Interviewer: The target is the major pollen allergen Bet v 1-D/H: MVAGVLTQEFTSTVSVDRLWKAGVDDAHNLLPTLLPHIISSIEVLQGSGGPGTLKKFTFTNAETDYKHLTDRVDVYDAPNHIFKHSVIEGGLIGTKLKSYGFEVKVEAAEGGCLIKMKVEYDSIDGGFPTEEEAEKIIGEVVGMTKAVEGHLLANPGAYN

The starting design is a 64-residue minibinder: MAERTLPKNAASIPRLRRIFERYQGGVVDLIAAANGMDPEEAAAYRERFFDNFLRSVASVRVRR

Predicted complex (target, then binder):
């Protein structure tokens, strides 16, 4: 059994509030509209955004090894802008990972914010992740976040 | 202090380009169009976004 963490951070000129609203609070609506070639839908199965909220991601069938996953909110701390969530079914569960989840923390910084990200996982065997697999996981997480950021930059009135 | 390094492996660049294009390509096009960029300006702008993406990914830490 292999437990591990992938971490990454970068800055943005978008405010903490706008990034939180678009990237956390409304992500289930926004992401399918921004990335329809990747995400077909995100359905809230239960809850209203707090811990225990379940969301089903259905992927557009192009380049993923899986067609859906179920995501559970573990931590929703709006005052501190900390959001944690775990994949409990589908995705890489059962093929590569016993468990995995994500954390984002958004901190105010001069000119915008600092976005801190983690991927926490427990691998089925010791070979995961290779350097290439880690690159892909982080690349997709960073890419999705930067798509939200780009939407906010292109639409100054959105989520404020 | 030096900038964060690009990926160690030349093969990483094409893989990361594919990810960048899938996730950010559309929004970068929208920003370029909203700012009235001609094709050459838009292409340069896209490359700056890709460079920024590479720097962001290159700082990944793996811990076991």
């Amino acid at each position: 059994m292999v437990a591990g963490v992938l971490t990454q951070e970068f800055t943005s000129t978008v405010s903490v509030d706008r990034l939180w609203k678009a990237g956390v609070d409304d992500a289930h609506n926004l992401l399918p509209t921004l990335l329809p070639h990747i995400i077909s839908s995100i359905e809230v199965l239960q809850g209203s955004g707090g811990p225990g909220t379940l969301k089903k991601f259905t992927f557009t069938n192009a380049e993923t090894d899986y067609k859906h996953l179920t995501d559970r909110v573990d931590v929703y701390d709006a005052p501190n802008h900390i959001f944690k969530h775990s994949v409990i079914e589908g995705g890489l569960i059962g093929t590569k990972l016993k468990s995995y989840g994500f954390e984002v923390k958004v901190e105010a910084a001069e000119g915008g914010c600092l976005i801190k990200m983690k991927v926490e996982y427990d691998s089925i065997d010791g070979g995961f992740p290779t350097e290439e697999e880690a690159e892909k996981i982080i690349g997709e997480v960073v890419g999705m976040t930067k798509a939200v950021e780009g939407h906010l930059l292109a639409n100054p009135g959105a989520y404020n | 202090m030096a900038e964060r390094t690009l990926p160690k492996n030349a093969a990483s660049i094409p893989r990361l380009r594919r990810i960048f294009e899938r996730y950010q390509g559309g929004v970068v096009d929208l920003i370029a169009a909203a700012n009235g960029m001609d094709p050459e300006e838009a292409a340069a702008y896209r490359e700056r976004f890709f460079d920024n993406f590479l720097r962001s990914v290159a700082s990944v830490r793996v811990r076991r």

Where do they meet?

Designer: The binder's two helices lie along the target helix running from E131 to A154, and its last strand pairs with the target strand at V5 and T7. All structures and binding changes here are computed, with no measurement to confirm them.

Interviewer: The start is our first parent. Would it bind better or worse after R61K?

Designer: Neither; binding is predicted to be similar. This last-strand position hydrogen-bonds to target T7 backbone to backbone, which lysine does just as arginine does.

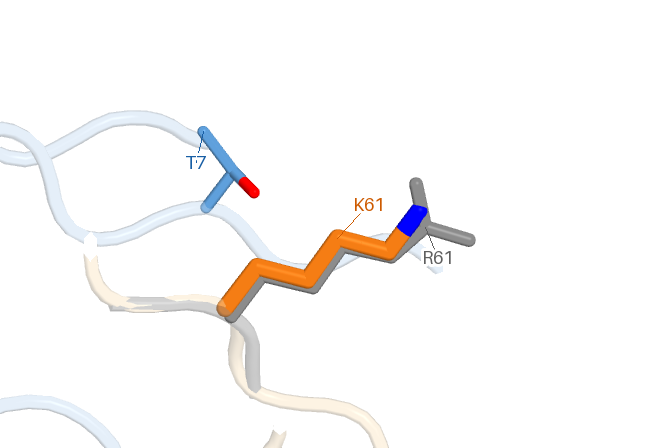
R61K beside target T7, with the old side chain gray, the new one orange and the target blue. Dashes in these pictures mark polar contacts in a single prediction; the text follows the consensus of the predictions, so the two can differ.

Interviewer: True or false: the R22Y mutant and the parent bind about equally?

Designer: False; predicted binding is far worse. In the first helix, tyrosine keeps the backbone hydrogen bond to target H37 and rests against H37 and I38, but the salt bridge to target E63 disappears. The added packing apparently cannot replace that charge pair.

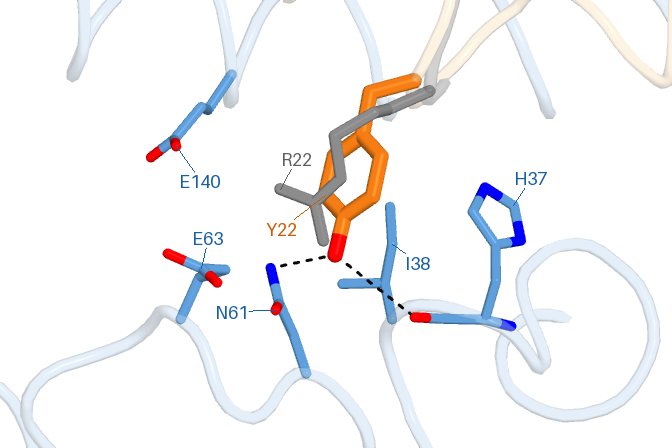
R22Y with target H37, I38, E63 and E140.

Interviewer: Is R18P+Q24L+R64Q expected to raise or lower affinity?

Designer: It is expected to lower it sharply, and the mutant has no reliable placement. In the parent, R18 grazes target E63, Q24 lies against target K146, and R64 touches target V2 and hydrogen-bonds to the target backbone at G126 and F128. Proline can disturb a helix, but this mutant cannot single out a cause.

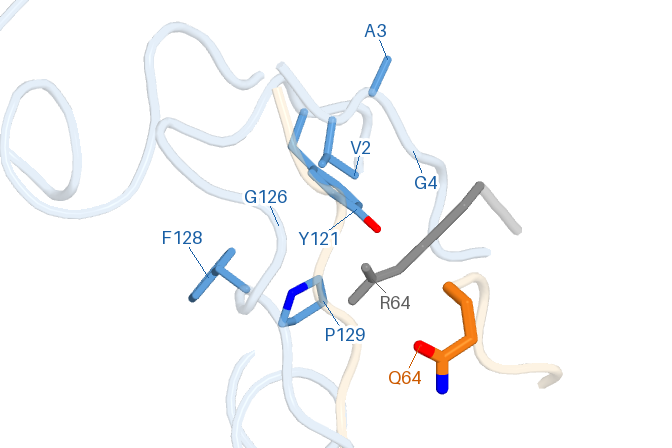
R64Q overlaid on the parent's pose, near target V2, Y121, G126 and F128.

Interviewer: Can you tell me whether Y23E damages the interface?

Designer: Yes, predicted binding suffers badly, with no clear bound arrangement. Y23 reaches from the first helix into a largely hydrophobic patch of target L35, I38, E140, G143 and M144. Glutamate probably sacrifices that packing while placing a negative charge beside target E140.

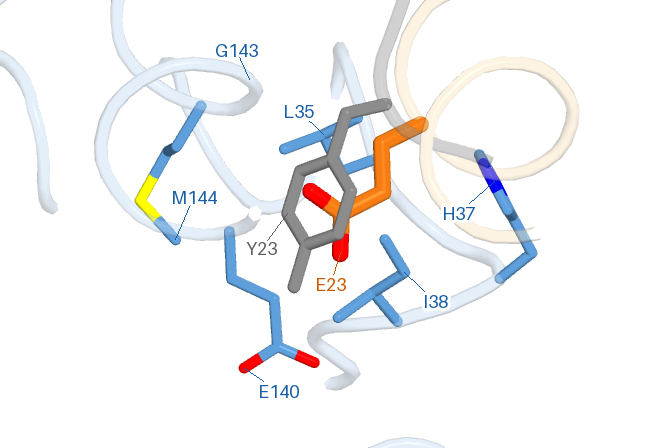
Y23E overlaid on the parent's pose, among target L35, I38, E140 and M144.

Interviewer: Would ordering R15A+L16F+Y23L give me a better binder?

Designer: No, a far worse one by prediction, with no dependable pose. Alanine cannot make R15's salt bridges to target E132 and E135, phenylalanine adds bulk where L16 meets target E135, and leucine removes the ring at position 23. Any of these first-helix changes could contribute.

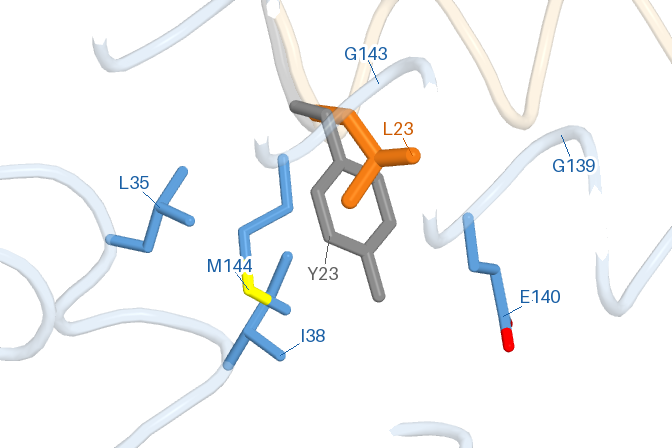
Y23L overlaid on the parent's pose, with target L35, I38, G143 and M144.

Interviewer: Would binding be better or worse after R4I+L16I+R63E?

Designer: Worse, the prediction says. Position 4 still has no steady contact, I16 still meets target E135, and binder E63 keeps the backbone pairing with target V5. Elsewhere, binder F53 and V57 gain packing, while binder I19, N52 and S56 lose contacts with target E140, K146 and F10, respectively. That trade may be unfavorable.

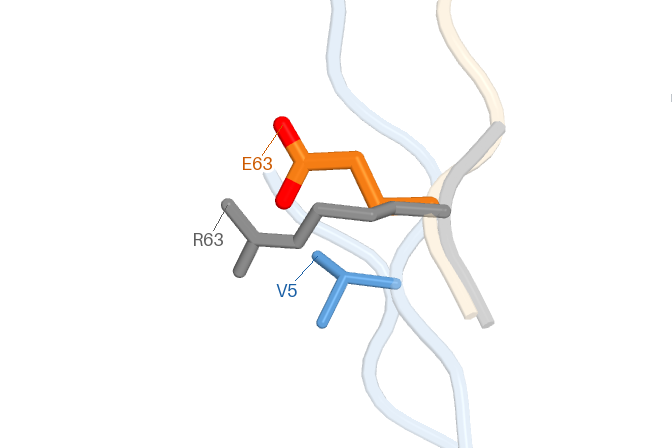
R63E beside target V5.

Interviewer: Suppose I claim that L16H binds about as well as the parent. True or false?

Designer: False; it is modelled as far worse and finds no convincing pose. Leucine lies against target E135, presumably along its carbon stem, and a flat, more polar histidine may fit that spot poorly.

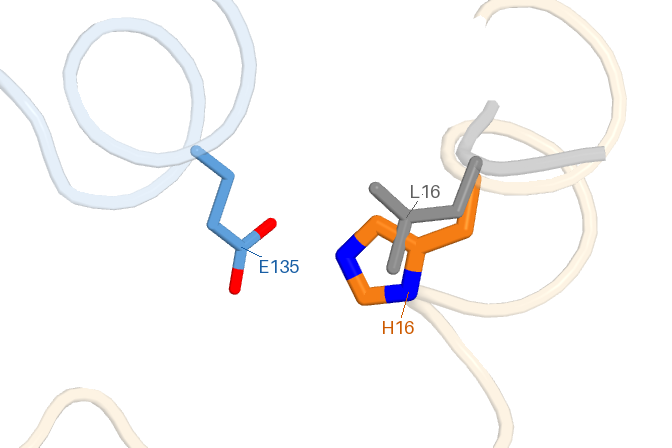
L16H beside target E135.

Interviewer: Should S12D+R22Q+R63K enhance affinity or reduce it?

Designer: A large reduction is expected, and the placement is uncertain. Binder S12 hydrogen-bonds to target E135, which aspartate would probably repel. Glutamine at 22 cannot form the salt bridge to target E63. R63K looks milder, since that position pairs through its backbone, but the effects are not separated.

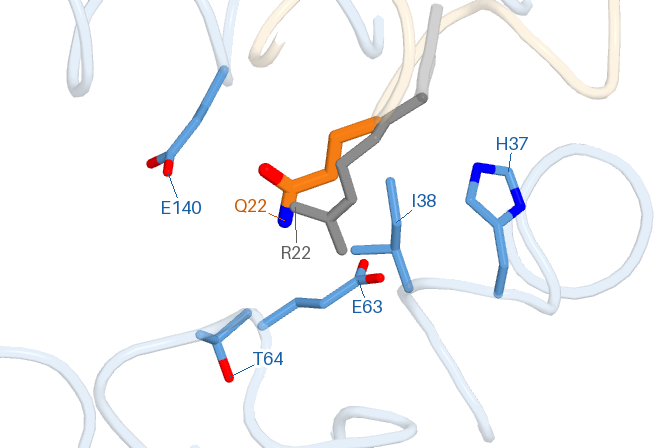
R22Q with target H37, I38, E63 and E140.

Interviewer: Does Y23V harm the interface?

Designer: Yes, binding is predicted to suffer. Valine still reaches target I38, G143 and M144, but loses L35 and E140, although binder Q24 picks up target G143. The smaller side chain seems to underfill the patch.

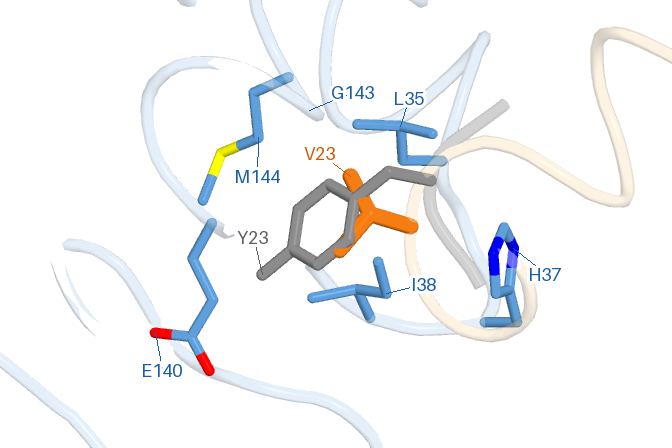
Y23V among target L35, I38, E140, G143 and M144.

Interviewer: Would R61F+V62L+R64Y be a better binder to order?

Designer: No, it is predicted to be much worse, with no trustworthy pose. All three sit in the last strand, where R61 pairs with target T7, V62 rests on target L6, and R64 bonds to the target loop at G126 and F128. Bulkier shapes or the lost positive charges might upset that pairing.

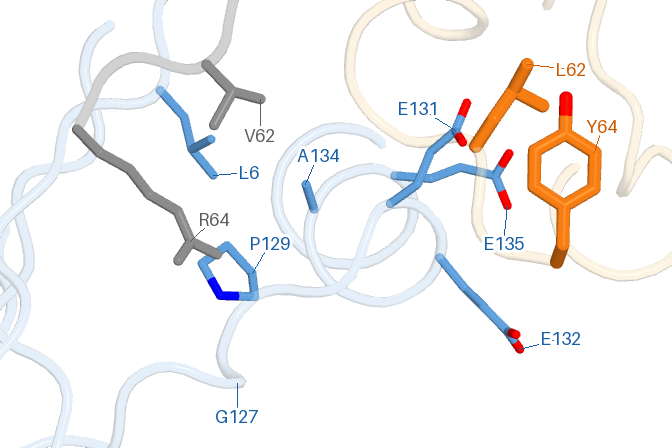
R64Y and V62L overlaid on the parent's pose, near target L6, P129 and E131.

Interviewer: Better or worse after K8F+Y23F+S56N?

Designer: Worse in the prediction, though the contacts do not explain it. Loop position 8 has no steady partner, F23 covers the same patch as tyrosine, and N56 in the second helix keeps the contacts with target Q8, F10 and K146. The missing tyrosine hydroxyl is only one possible cause.

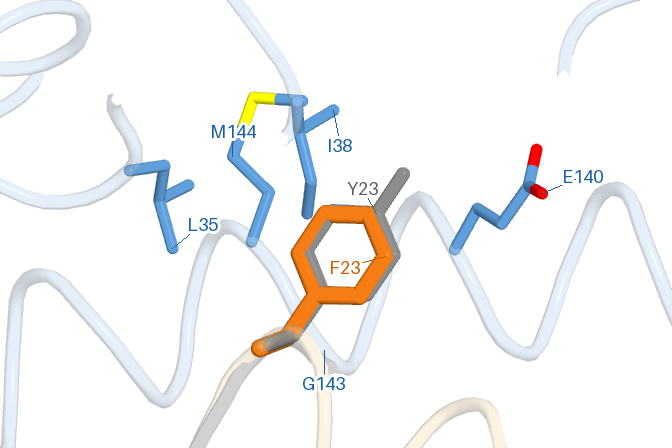
Y23F with target L35, I38, E140, G143 and M144.

Interviewer: True or false: R4K and the parent bind about equally?

Designer: True, as modelled. Neither side chain at this first-strand position holds a contact with the target, and the positive charge is preserved.

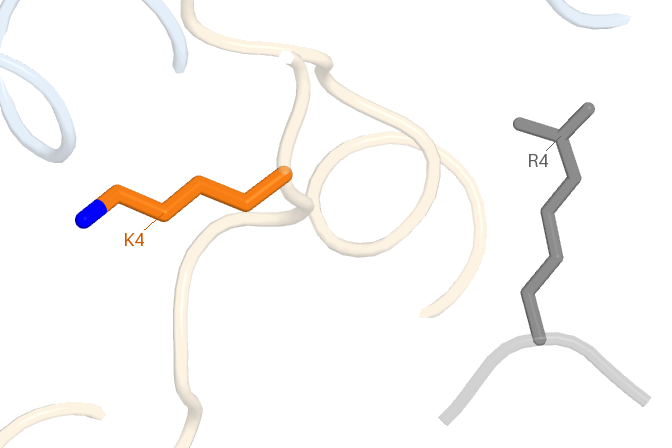
R4K with the parent overlaid on the mutant's pose and no target residue close enough to draw.

Interviewer: Is R18P expected to strengthen or weaken binding?

Designer: It is expected to do neither. Arginine only brushes target E63, and proline makes no lasting contact. This first-helix position apparently tolerates proline, so R18P alone does not account for the loss with R18P+Q24L+R64Q.

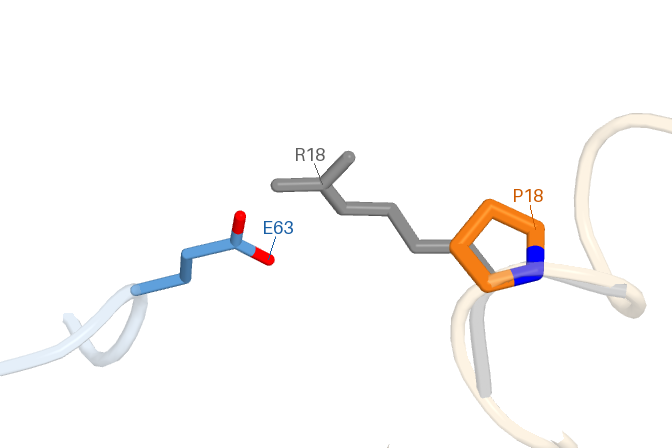
R18P near target E63.

Interviewer: Would S12D+N52Q+R64D damage the interface?

Designer: Yes, predicted binding falls steeply and the pose is unresolved. Aspartate at 12 would again face target E135, glutamine lengthens the side chain that hydrogen-bonds to target K146, and aspartate at 64 cannot donate arginine's hydrogen bonds to the target backbone. Added negative charge near an acidic surface is a plausible cause.

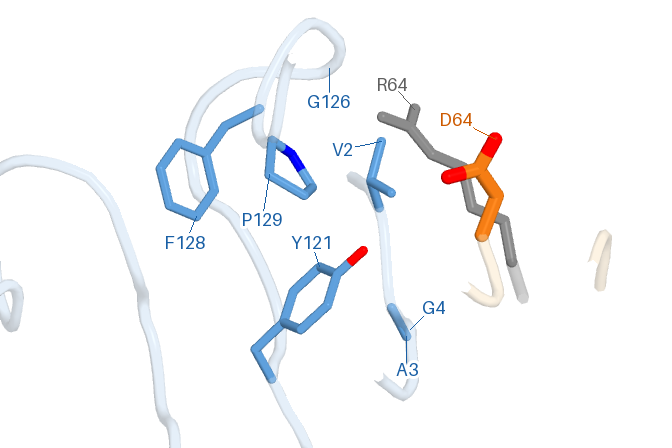
R64D near target V2, Y121, G126 and F128.

Interviewer: Would ordering V60I give me a better binder than I have now?

Designer: Yes, a far better one is predicted. In the loop before the last strand, isoleucine keeps the backbone hydrogen bond to target Q8 and the packing against target I138, though it no longer packs against Q8. Binder L6 now meets target E131, and binder S59 gains a backbone hydrogen bond to target Q8. The extra carbon may seat the loop more snugly between the target's strand and helix. V60I becomes the parent.

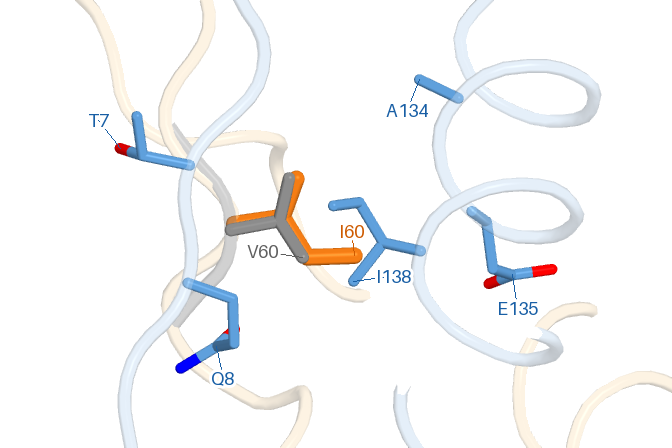
V60I with target T7, Q8, A134, E135 and I138.

Interviewer: Would that parent bind better or worse after S59G+R61K+R64Q?

Designer: Better, by prediction. Q64 trades a hydrogen bond to the backbone of target F128 for one to target Y121, and nestles against target V2 and Y121. K61 still pairs with target T7. Backbone hydrogen bonds to target Q8 shift from binder positions 56, 59 and 60 to V57 and A58, perhaps because glycine lets the loop rearrange. The credit cannot be divided, and all three substitutions join the parent.

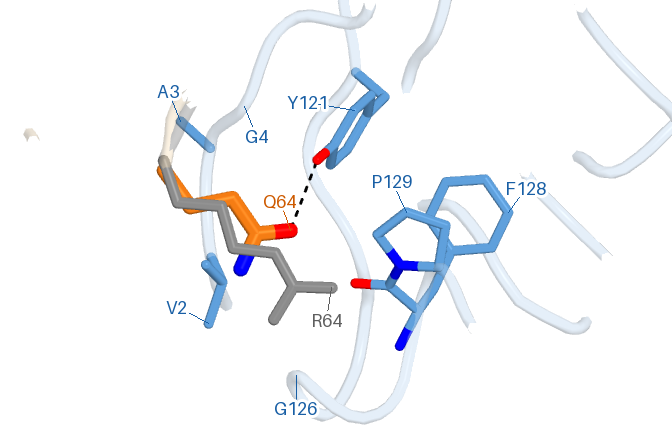
R64Q with target V2, Y121 and F128.

Interviewer: True or false: Q24L+G26A+V27F binds about as well as this new parent?

Designer: False; computed binding is worse. Along the first helix, L24 adds target A147 to its contact with K146, A26 skims target H37, and F27 stays on target G150. Binder R15 and I19 gain contacts, but binder S12, I19 and I31 lose theirs with target E135, E140 and A154, respectively. The added bulk may shift the helix unfavorably.

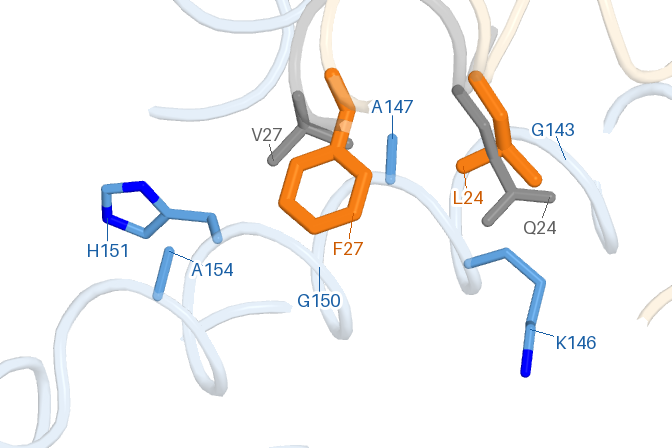
Q24L and V27F with target K146, A147, G150 and A154.

Interviewer: Is Y23K+I31F+I60M expected to enhance or reduce affinity?

Designer: It is expected to reduce it greatly, leaving no well-defined pose. Lysine brings charge to Y23's largely hydrophobic patch, phenylalanine enlarges the residue facing target A154, and flexible methionine replaces the isoleucine against target L6 and I138. Each could disrupt packing.

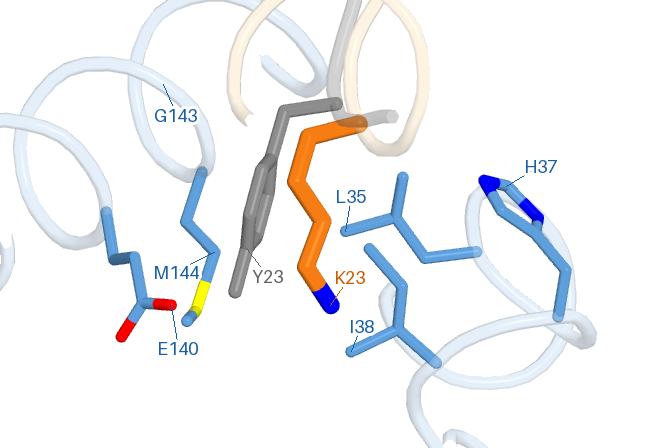
Y23K overlaid on the parent's pose, among target L35, I38, E140 and M144.

Interviewer: Which design comes out best overall?

Designer: The one carrying S59G+V60I+R61K+R64Q, which has a confidently modelled interface and is predicted to bind far better than the start: MAERTLPKNAASIPRLRRIFERYQGGVVDLIAAANGMDPEEAAAYRERFFDNFLRSVAGIKVRQ

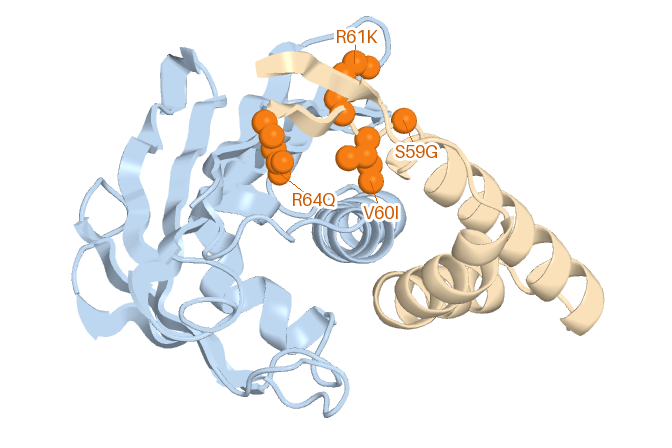
The final complex, with the target pale blue, the binder pale orange and side chains that differ from the start as orange spheres.

Interviewer: So what does this target want from a binder?

Designer: On the binder's first helix, the predictions favor leucine at 16 against target E135, arginine at 22 to pair with target E63 and E140, and tyrosine at 23 to fill the hydrophobic patch. Binder S12 and R15 give the target's glutamates polar and positive partners, though neither is changed alone. On the second helix, F53 and V57 cover target V142, while N52 and S56 hydrogen-bond to target K146.

They also favor isoleucine at binder position 60 against target I138, the clearest single gain, and the combination of G59, K61 and Q64 around a strand that pairs with target V5 and T7. Binder positions 4, 18 and 61 tolerate the single substitutions tried.

They argue against losing the charge at 22, putting histidine at 16, or making 23 small or acidic. Less certainly, since the evidence comes from combined substitutions, they disfavor aspartate at 12 and extra aromatic bulk along the first helix or the last strand.